# An antibody Fv against an alphaproteobacterial transcriptional regulator

The target was a transcriptional regulator from Alphaproteobacteria, possibly a single domain of the protein. Its site combined a helix end and loop around Q35 and E36, helical surfaces around H45 and H93, and strand residues E75 and R77.

Target sequence: MVDSTELAEVAVEASKILKAIANPDRLQILCMLVQEEMNVTSLEHATGIPQPRLSQHLARLRKEGLVTNQRNAKEIRYSLSSSEAQEIIALLHRLYCAPE

Starting Fv: VH: QVQLTESGPGLVAPSQSLSITCTVSGFSDYLPVIHWVRQPPGKGLEWLVVIYLFDIKFYNSALKSRLSISKDNSKSQVFLKMNSLQTDDTAMYYCARLNREYYWGQGTTLTVSS VL: DIELTQSPATLSVTPGDSVSLSCRASQSVYSNLHWYQQKSHESPRLLIKYASERASGIPSRFSGSGSGTDFTLSINSVETEDFGMYFCQQNQNFARTFGGGTKLEIK

Predicted complex (target, then binder):
Amino acid sequence: MVDSTELAEVAVEASKILKAIANPDRLQILCMLVQEEMNVTSLEHATGIPQPRLSQHLARLRKEGLVTNQRNAKEIRYSLSSSEAQEIIALLHRLYCAPE
Amino acid sequence: QVQLTESGPGLVAPSQSLSITCTVSGFSDYLPVIHWVRQPPGKGLEWLVVIYLFDIKFYNSALKSRLSISKDNSKSQVFLKMNSLQTDDTAMYYCARLNREYYWGQGTTLTVSS
Amino acid sequence: DIELTQSPATLSVTPGDSVSLSCRASQSVYSNLHWYQQKSHESPRLLIKYASERASGIPSRFSGSGSGTDFTLSINSVETEDFGMYFCQQNQNFARTFGGGTKLEIK
Repeated sequence: MVDSTELAEVAVEASKILKAIANPDRLQILCMLVQEEMNVTSLEHATGIPQPRLSQHLARLRKEGLVTNQRNAKEIRYSLSSSEAQEIIALLHRLYCAPE
Repeated sequence: QVQLTESGPGLVAPSQSLSITCTVSGFSDYLPVIHWVRQPPGKGLEWLVVIYLFDIKFYNSALKSRLSISKDNSKSQVFLKMNSLQTDDTAMYYCARLNREYYWGQGTTLTVSS
Repeated sequence: DIELTQSPATLSVTPGDSVSLSCRASQSVYSNLHWYQQKSHESPRLLIKYASERASGIPSRFSGSGSGTDFTLSINSVETEDFGMYFCQQNQNFARTFGGGTKLEIK
């Protein structure tokens, strides 16, 4: 049973995730990261998003808890860290890209 | 448990086309990234192609004109096609997941011979 | 394409020896270099990912090092089950490549 206070709290948290995803550049970044960890060079190649815009989007996604990073040698590798984001990307793929 | 299973024709004549299927089972995987890799007898591994979510594909540049990849999400299957087969295309063909979780199929042998 | 050159082609050792296998990339792959073991008539098995991260279930006698263009797989105190082929593979480019392999065999 969800009372009105609990529903409002869930709506705030869900809205944060949706706002972070609702941008064409960030959506492309998430589409690649849900499938594979990547450094910034690989993300720029896959998405075509130039610097500094790519790094700004990654910072936003990291702040919202959707991606995390790991330093390896002289690179930073990004990965998806939100199961909710993963499920939303899978839903969008099913709705827009599945042959049905 | 996660399994990748290849199935293919086994023996094909030169100049014909190859079609191999990778069936994915034991997954609750929502985003199937599948690679194809081949290994000629007694030789090393040669990467062929990958298919990502939203039909994003990358090909071995030397083979791109002969390769195609597609998938059927409802059957959890990925299809490799290769045209204009020659005897040096004889190899074990693997489908594999080479990201985050690393799984290889058992492979299926293709022999190209007259 | 990024070429990976493995050396030596063959390494003959006695169980208990420690060995190092080399993989060199034609251009920087940063840490995007992975090592696989392949025993006769088997599919490859991941040993090391991202140059130095041991895969789940891999014995601690296996370790990886390097970055950029020069990478090493080390096996401390080789066991009889370790004989077979070893391949490096890069994922810096979406077009993956494998090294030619190093055969580890009993002396």

All structures and outcomes here came from computational prediction, and real binding may differ. Antibody residues carry H: or L: for the heavy or light chain and are numbered sequentially along each chain, without an antibody numbering scheme. Unprefixed residues belong to the target. Each mutant was built from and compared with the reference, the best design up to that point.

## The loops facing E36 and E75

The mutant combining H:Y52H and L:N32L was predicted to be a far weaker binder than the starting design. H:Y52, in CDR-H2, had packed against M32 and Q35 and hydrogen-bonded to E36, while L:N32, in CDR-L1, had hydrogen-bonded to E75. The mutant could not be placed reliably on the target. Histidine has less reach than tyrosine and leucine has no polar side-chain group, so either mutation could have deprived a glutamate of its partner.

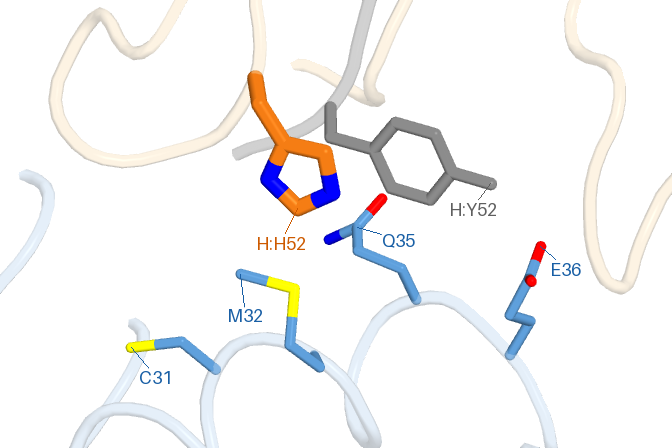
H:Y52H beside C31, M32, Q35 and E36, with the old side chain in gray, the new one in orange and target residues in blue. Only one of the repeated predictions is pictured each time, with dashes for its possible hydrogen bonds; a bond that most other predictions lack is treated as absent in the text.

For H:N99R with L:Y30N and L:Y50I, computed affinity was much lower. H:N99, in CDR-H3, had bonded to the Q35 backbone and packed on E36, and the light-chain tyrosines had rested against E75 and R77. No dependable pose emerged. Arginine may have been too long for the asparagine's place, but the loss of aromatic surface was an equally plausible cause.

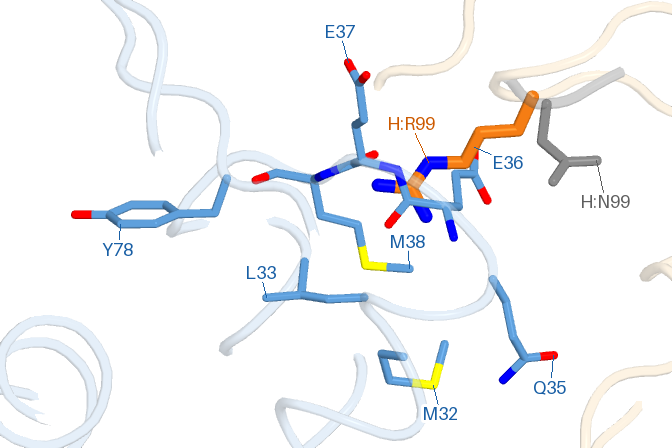
H:N99R near Q35, E36 and E37, with the mutant laid onto the earlier design's pose.

In silico, L:Y30D lowered affinity. It replaced the CDR-L1 ring lying against E75 with a short carboxylate, and the binding mode became uncertain. Lost packing and repulsion between acids may both have contributed in this background.

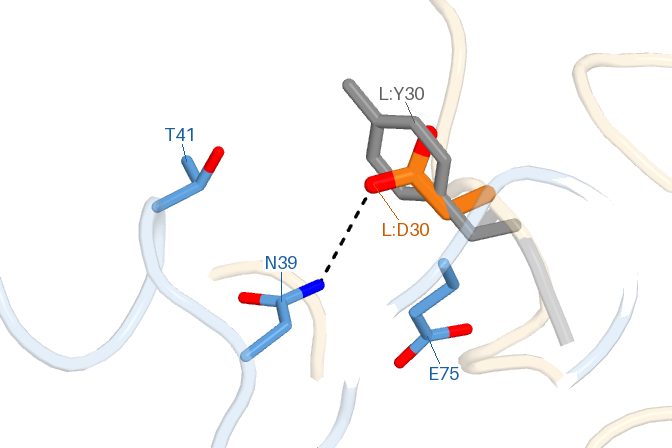
L:Y30D near N39, T41 and E75.

## The heavy chain around V34 and A90

With H:Y30I, the Fv was expected to bind about as tightly as the reference. The CDR-H1 tyrosine had packed on Q86, whereas isoleucine packed on A90, apparently an even exchange. Elsewhere, the hydrogen bond from L:N91 to E36 disappeared. The mutation was not kept.

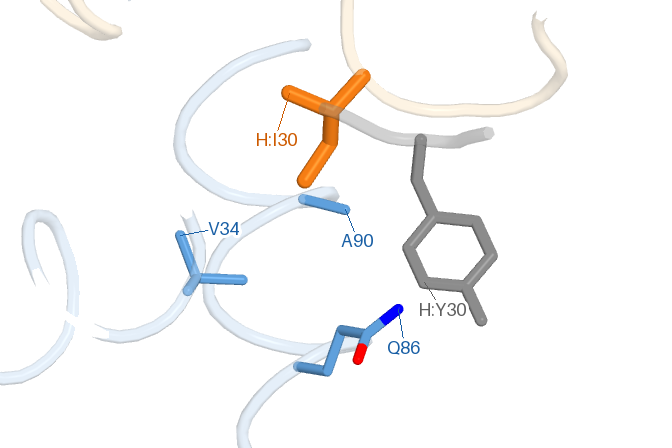
H:Y30I near V34, Q86 and A90.

Predicted binding was also essentially unchanged by H:L31R with L:Y30H. Leucine had packed on V34 and A90, but arginine only grazed H93. Its neighbor H:Y30 shifted from Q86 to H93 and R94, hydrogen-bonding to H93 and perhaps compensating. L:H30 still packed on E75, suggesting that a smaller ring could serve there. The L:E53 salt bridge to R77 and the L:N91 bond to E36 were lost, and the starting design remained the reference.

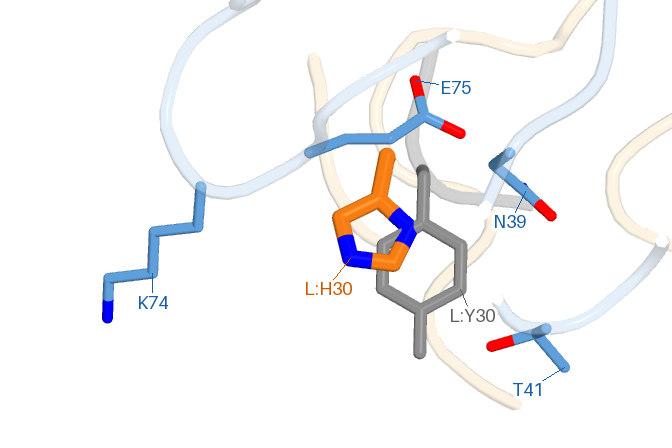
L:Y30H near N39, T41, K74 and E75.

The H:R100G mutant was modelled as neither appreciably stronger nor weaker, and was set aside. This CDR-H3 arginine had only brushed V34, E37 and L80, so it probably had little to lose in this pose. Glycine made no lasting contact. The links from H:Y30 to Q86, L:E53 to R77 and L:N91 to E36 again vanished without an evident net cost.

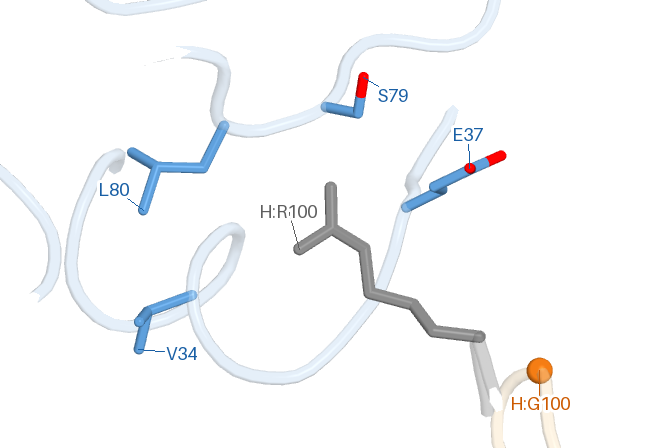
H:R100G near V34, E37, S79 and L80.

## The light chain around N39 and S42

For L:Q92L, predicted affinity was higher, and this mutant became the reference. The CDR-L3 glutamine had hydrogen-bonded to N39 and, through its backbone, to S42. Leucine instead made a backbone bond to N39. Packing appeared between H:Y52 and M38, H:I56 and M32, and L:Y30 and A73, while the same links to Q86, R77 and E36 were lost as in the preceding mutant. The benefit may have come from a slight reseating of the whole Fv.

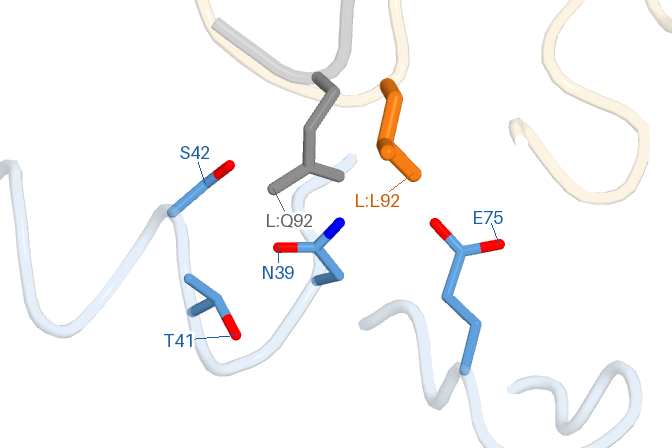
L:Q92L near N39, T41, S42 and E75.

In silico, L:N93L with L:F94H sharply reduced affinity. L:N93 had hydrogen-bonded to S42, and L:F94 had lain against M38, S42, H45 and A46. The pair removed a polar side chain and made the adjacent ring smaller and more polar. No reliable complex was obtained, leaving their separate effects unknown.

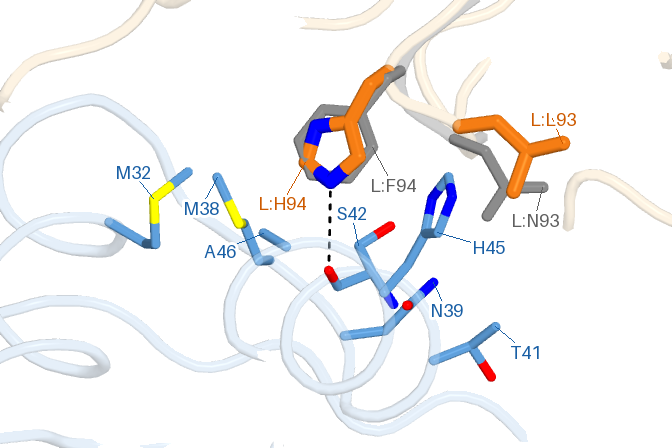
L:F94H and L:N93L near M38, S42, H45 and A46.

With L:Y30D, now on the L:Q92L background, the Fv was expected to bind far less tightly. The tyrosine had covered A73 as well as E75, and the mutant found no settled pose. Having more packing to lose may explain the larger penalty.

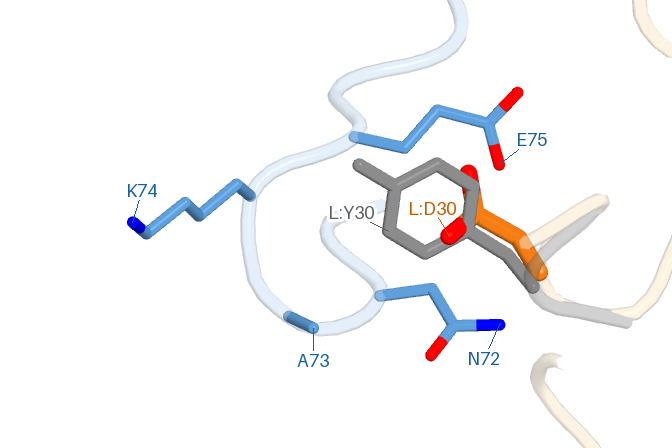
L:Y30D near A73 and E75, with the mutant laid onto the earlier design's pose.

Under L:Y30R and L:L92S, predicted binding deteriorated greatly. Arginine might in principle have paired with E75, but it replaced the ring covering that residue and A73. Serine removed most of the bulk from a position whose backbone had bonded to N39. The pose was too uncertain to show which mattered more.

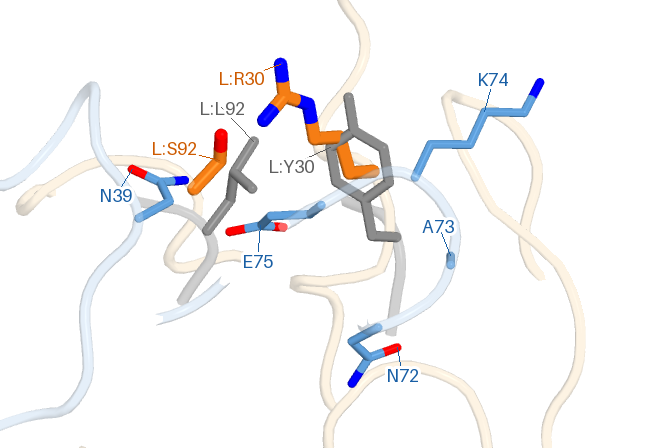
L:Y30R and L:L92S near N39, A73 and E75.

The mutant carrying H:R100K, L:N93L and L:F94H was predicted to be a much weaker binder. In this reference, H:R100 bonded to the backbone of L33 and V34 and packed on Q35, while the light-chain pair held the S42 region. The mutant had no trustworthy placement. Since the pair had fared similarly without lysine, H:R100K was not needed to explain the loss.

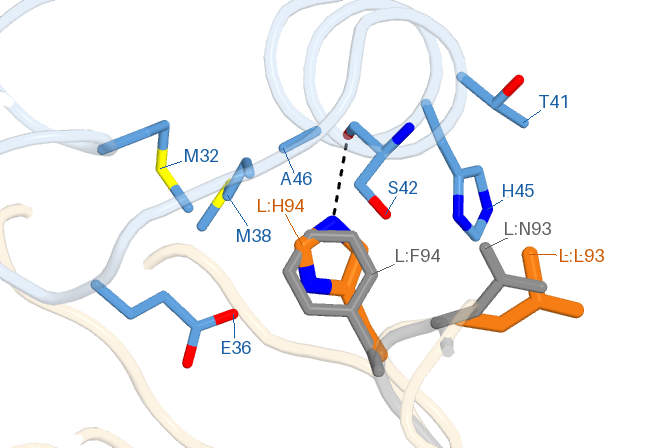
L:F94H and L:N93L near M38, T41, S42, H45 and A46.

## CDR-H1 and CDR-L3 at Q35 and H45

For H:V33A with L:F94H, computed affinity rose, and both mutations entered the reference. Valine had packed on Q35, which alanine scarcely reached. Histidine gave up phenylalanine's contacts with H45 and A46 but kept M38 and S42, adding a hydrogen bond to the S42 backbone. Elsewhere, H:Y52 stopped packing on E36 and H:N99 lost its bond to the Q35 backbone. A ring able to hydrogen-bond may have suited this partly polar surface, although neither mutation could be credited alone.

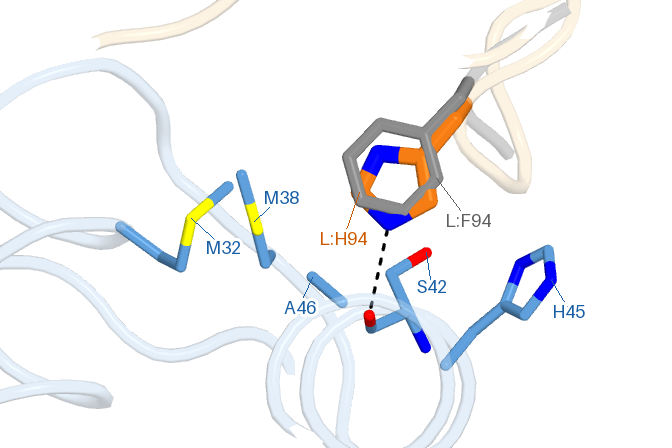
L:F94H near M32, M38, S42, H45 and A46.

In silico, L:N91K with L:H94V lowered affinity. L:N91 had been only marginally in contact with E36 and R77, whereas lysine formed a salt bridge with E36 and bonded to the E37 backbone. Valine traded histidine's contacts with M38 and S42 for packing on H45 and A46 and a backbone bond to H45. At R77, L:Y50 and L:E53 re-engaged while L:N32 let go. H:D29 left A90 and approached the like-charged E87, and L:Y30 left A73. These losses, or the cost of desolvating lysine, may have outweighed the new salt bridges.

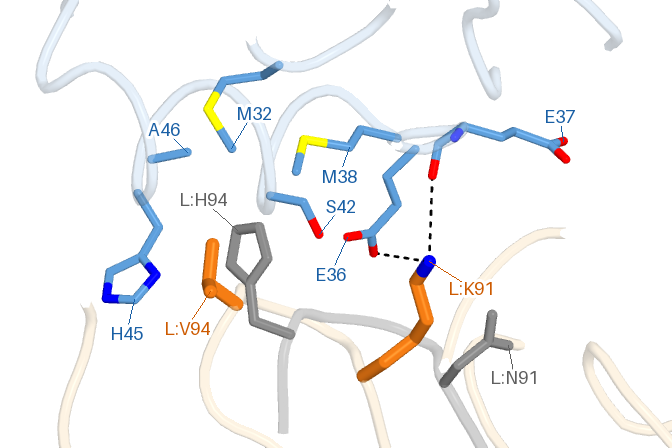
L:H94V and L:N91K near E36, E37, M38, S42, H45 and A46.

With H:P32L, L:N93L and L:A95P, the Fv was expected to bind more tightly, and all three were carried forward. L:L93 exchanged asparagine's bond to S42 for packing on H45. H:L32 lightly touched V34 and Q35, where proline had made no steady contact, and L:95 stayed off the target before and after. H:A33 gained a backbone bond to Q35, H:N99 bonded to E36, and H:F54 packed on L92. Contacts from H:D29 to A90, H:Y30 to V34 and H:Y52 to M38 were lost.

The reference now contained L:L93 and L:H94, the pair that had earlier accompanied large predicted losses. Proline restricts the backbone, so removing one from CDR-H1 and adding one to CDR-L3 may have reshaped the loops to accommodate them. H:V33A also distinguished this background.

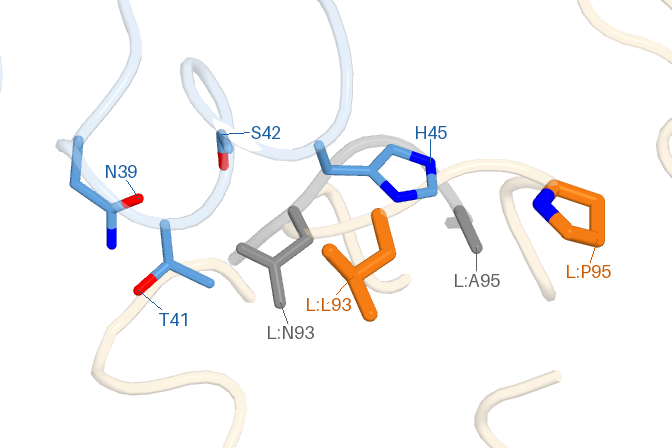
L:N93L and L:A95P near N39, T41, S42 and H45.

## The flanks at A90, E75 and T41

Predicted binding stayed about level under H:Y30I and L:N91S, which were not retained. Isoleucine again packed on A90, whereas the tyrosine no longer had a stable contact. Serine, like asparagine, merely skimmed E36 and S42. Neither position appeared to contribute much.

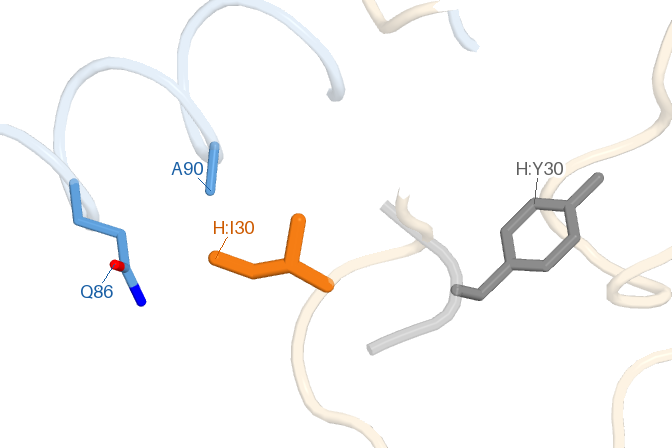
H:Y30I near Q86 and A90, with the old binder laid onto the new pose.

The mutant with H:Y30I, H:R100K and L:Y30D was modelled as about equal to the reference, which stayed in place. Isoleucine once more reached A90. Lysine preserved arginine's bond to the V34 backbone and its packing on Q35 and E36, and extended to L33 and E37. Aspartate lost tyrosine's packing and sat near the like charge of E75, but hydrogen-bonded to N39. That bond or the heavy-chain mutations may have offset its cost, so the earlier penalty for aspartate appeared to depend on context.

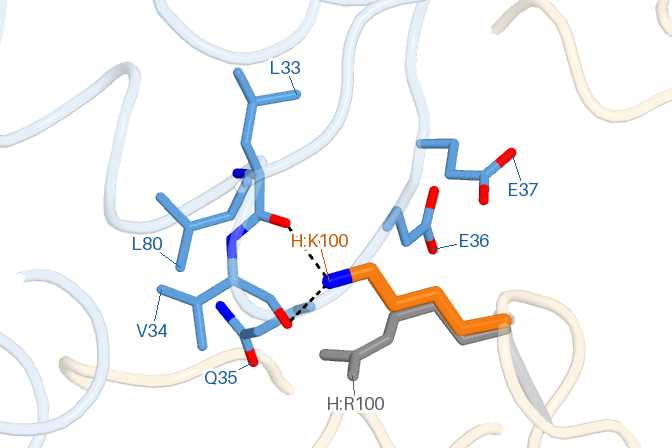
H:R100K near L33, V34, Q35, E36 and E37.

For L:L92S, predicted affinity was far lower, and the reference was retained. Serine kept the backbone bond to S42 but lost leucine's packing on T41, and H:A33 lost its backbone bond to Q35. New hydrogen bonds from L:Y30 to T41 and from L:S31 to N72 and E75 did not make up the difference. This single mutation suggested that nonpolar bulk at L:92 helped seat the Fv, consistent with leucine's earlier advantage over glutamine.

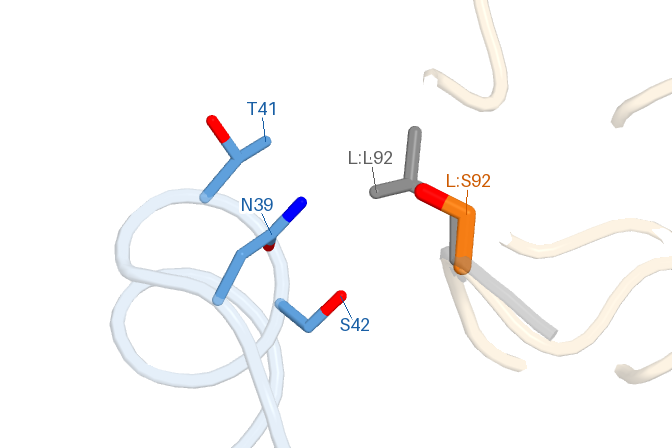
L:L92S near N39, T41 and S42.

## The whole interface

The best design carried H:P32L, H:V33A, L:Q92L, L:N93L, L:F94H and L:A95P. It was predicted to bind far better than the starting Fv, although its modelled interface was only moderately confident.

Final Fv: VH: QVQLTESGPGLVAPSQSLSITCTVSGFSDYLLAIHWVRQPPGKGLEWLVVIYLFDIKFYNSALKSRLSISKDNSKSQVFLKMNSLQTDDTAMYYCARLNREYYWGQGTTLTVSS VL: DIELTQSPATLSVTPGDSVSLSCRASQSVYSNLHWYQQKSHESPRLLIKYASERASGIPSRFSGSGSGTDFTLSINSVETEDFGMYFCQQNLLHPRTFGGGTKLEIK

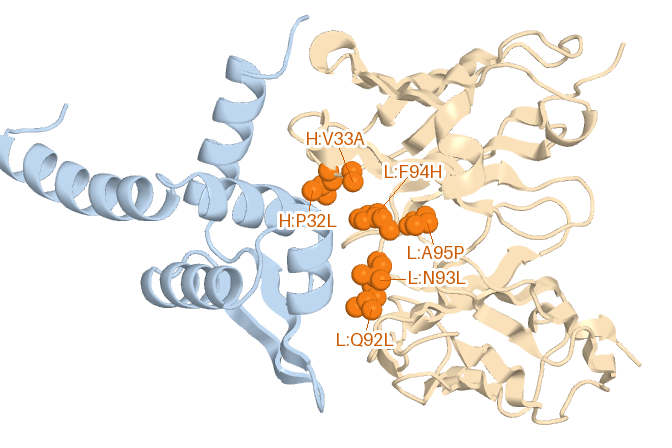
The final complex, with the target in pale blue, the binder in pale orange and side chains that differ from the start as orange spheres.

The predictions favored a polar center around Q35 and E36. The backbones of H:A33 and H:L53 bonded to Q35, while H:Y52 and H:N99 hydrogen-bonded to E36 and L:R96 supplied a salt bridge. Beside this center, aromatic H:F54 covered C31, L92, H93 and C97, though it was never varied.

Along T41 to H45, they favored leucine at L:92, the clearest individual preference. Leucine at L:93 and histidine at L:94 were favored only with the accompanying loop mutations. At the strand residues, the favored arrangement was a ring at L:30 and a hydrogen-bond donor at L:32 against E75, with L:Y50 and acidic L:E53 against R77. H:30 tolerated isoleucine, and H:100 tolerated glycine or lysine in the backgrounds tried.

The predictions argued against serine at L:92 and, in most backgrounds tried, aspartate at L:30. They also disfavored the combinations that replaced H:Y52 or H:N99. Extra hydrogen bonds or salt bridges did not ensure a predicted gain when existing packing was given up to make them.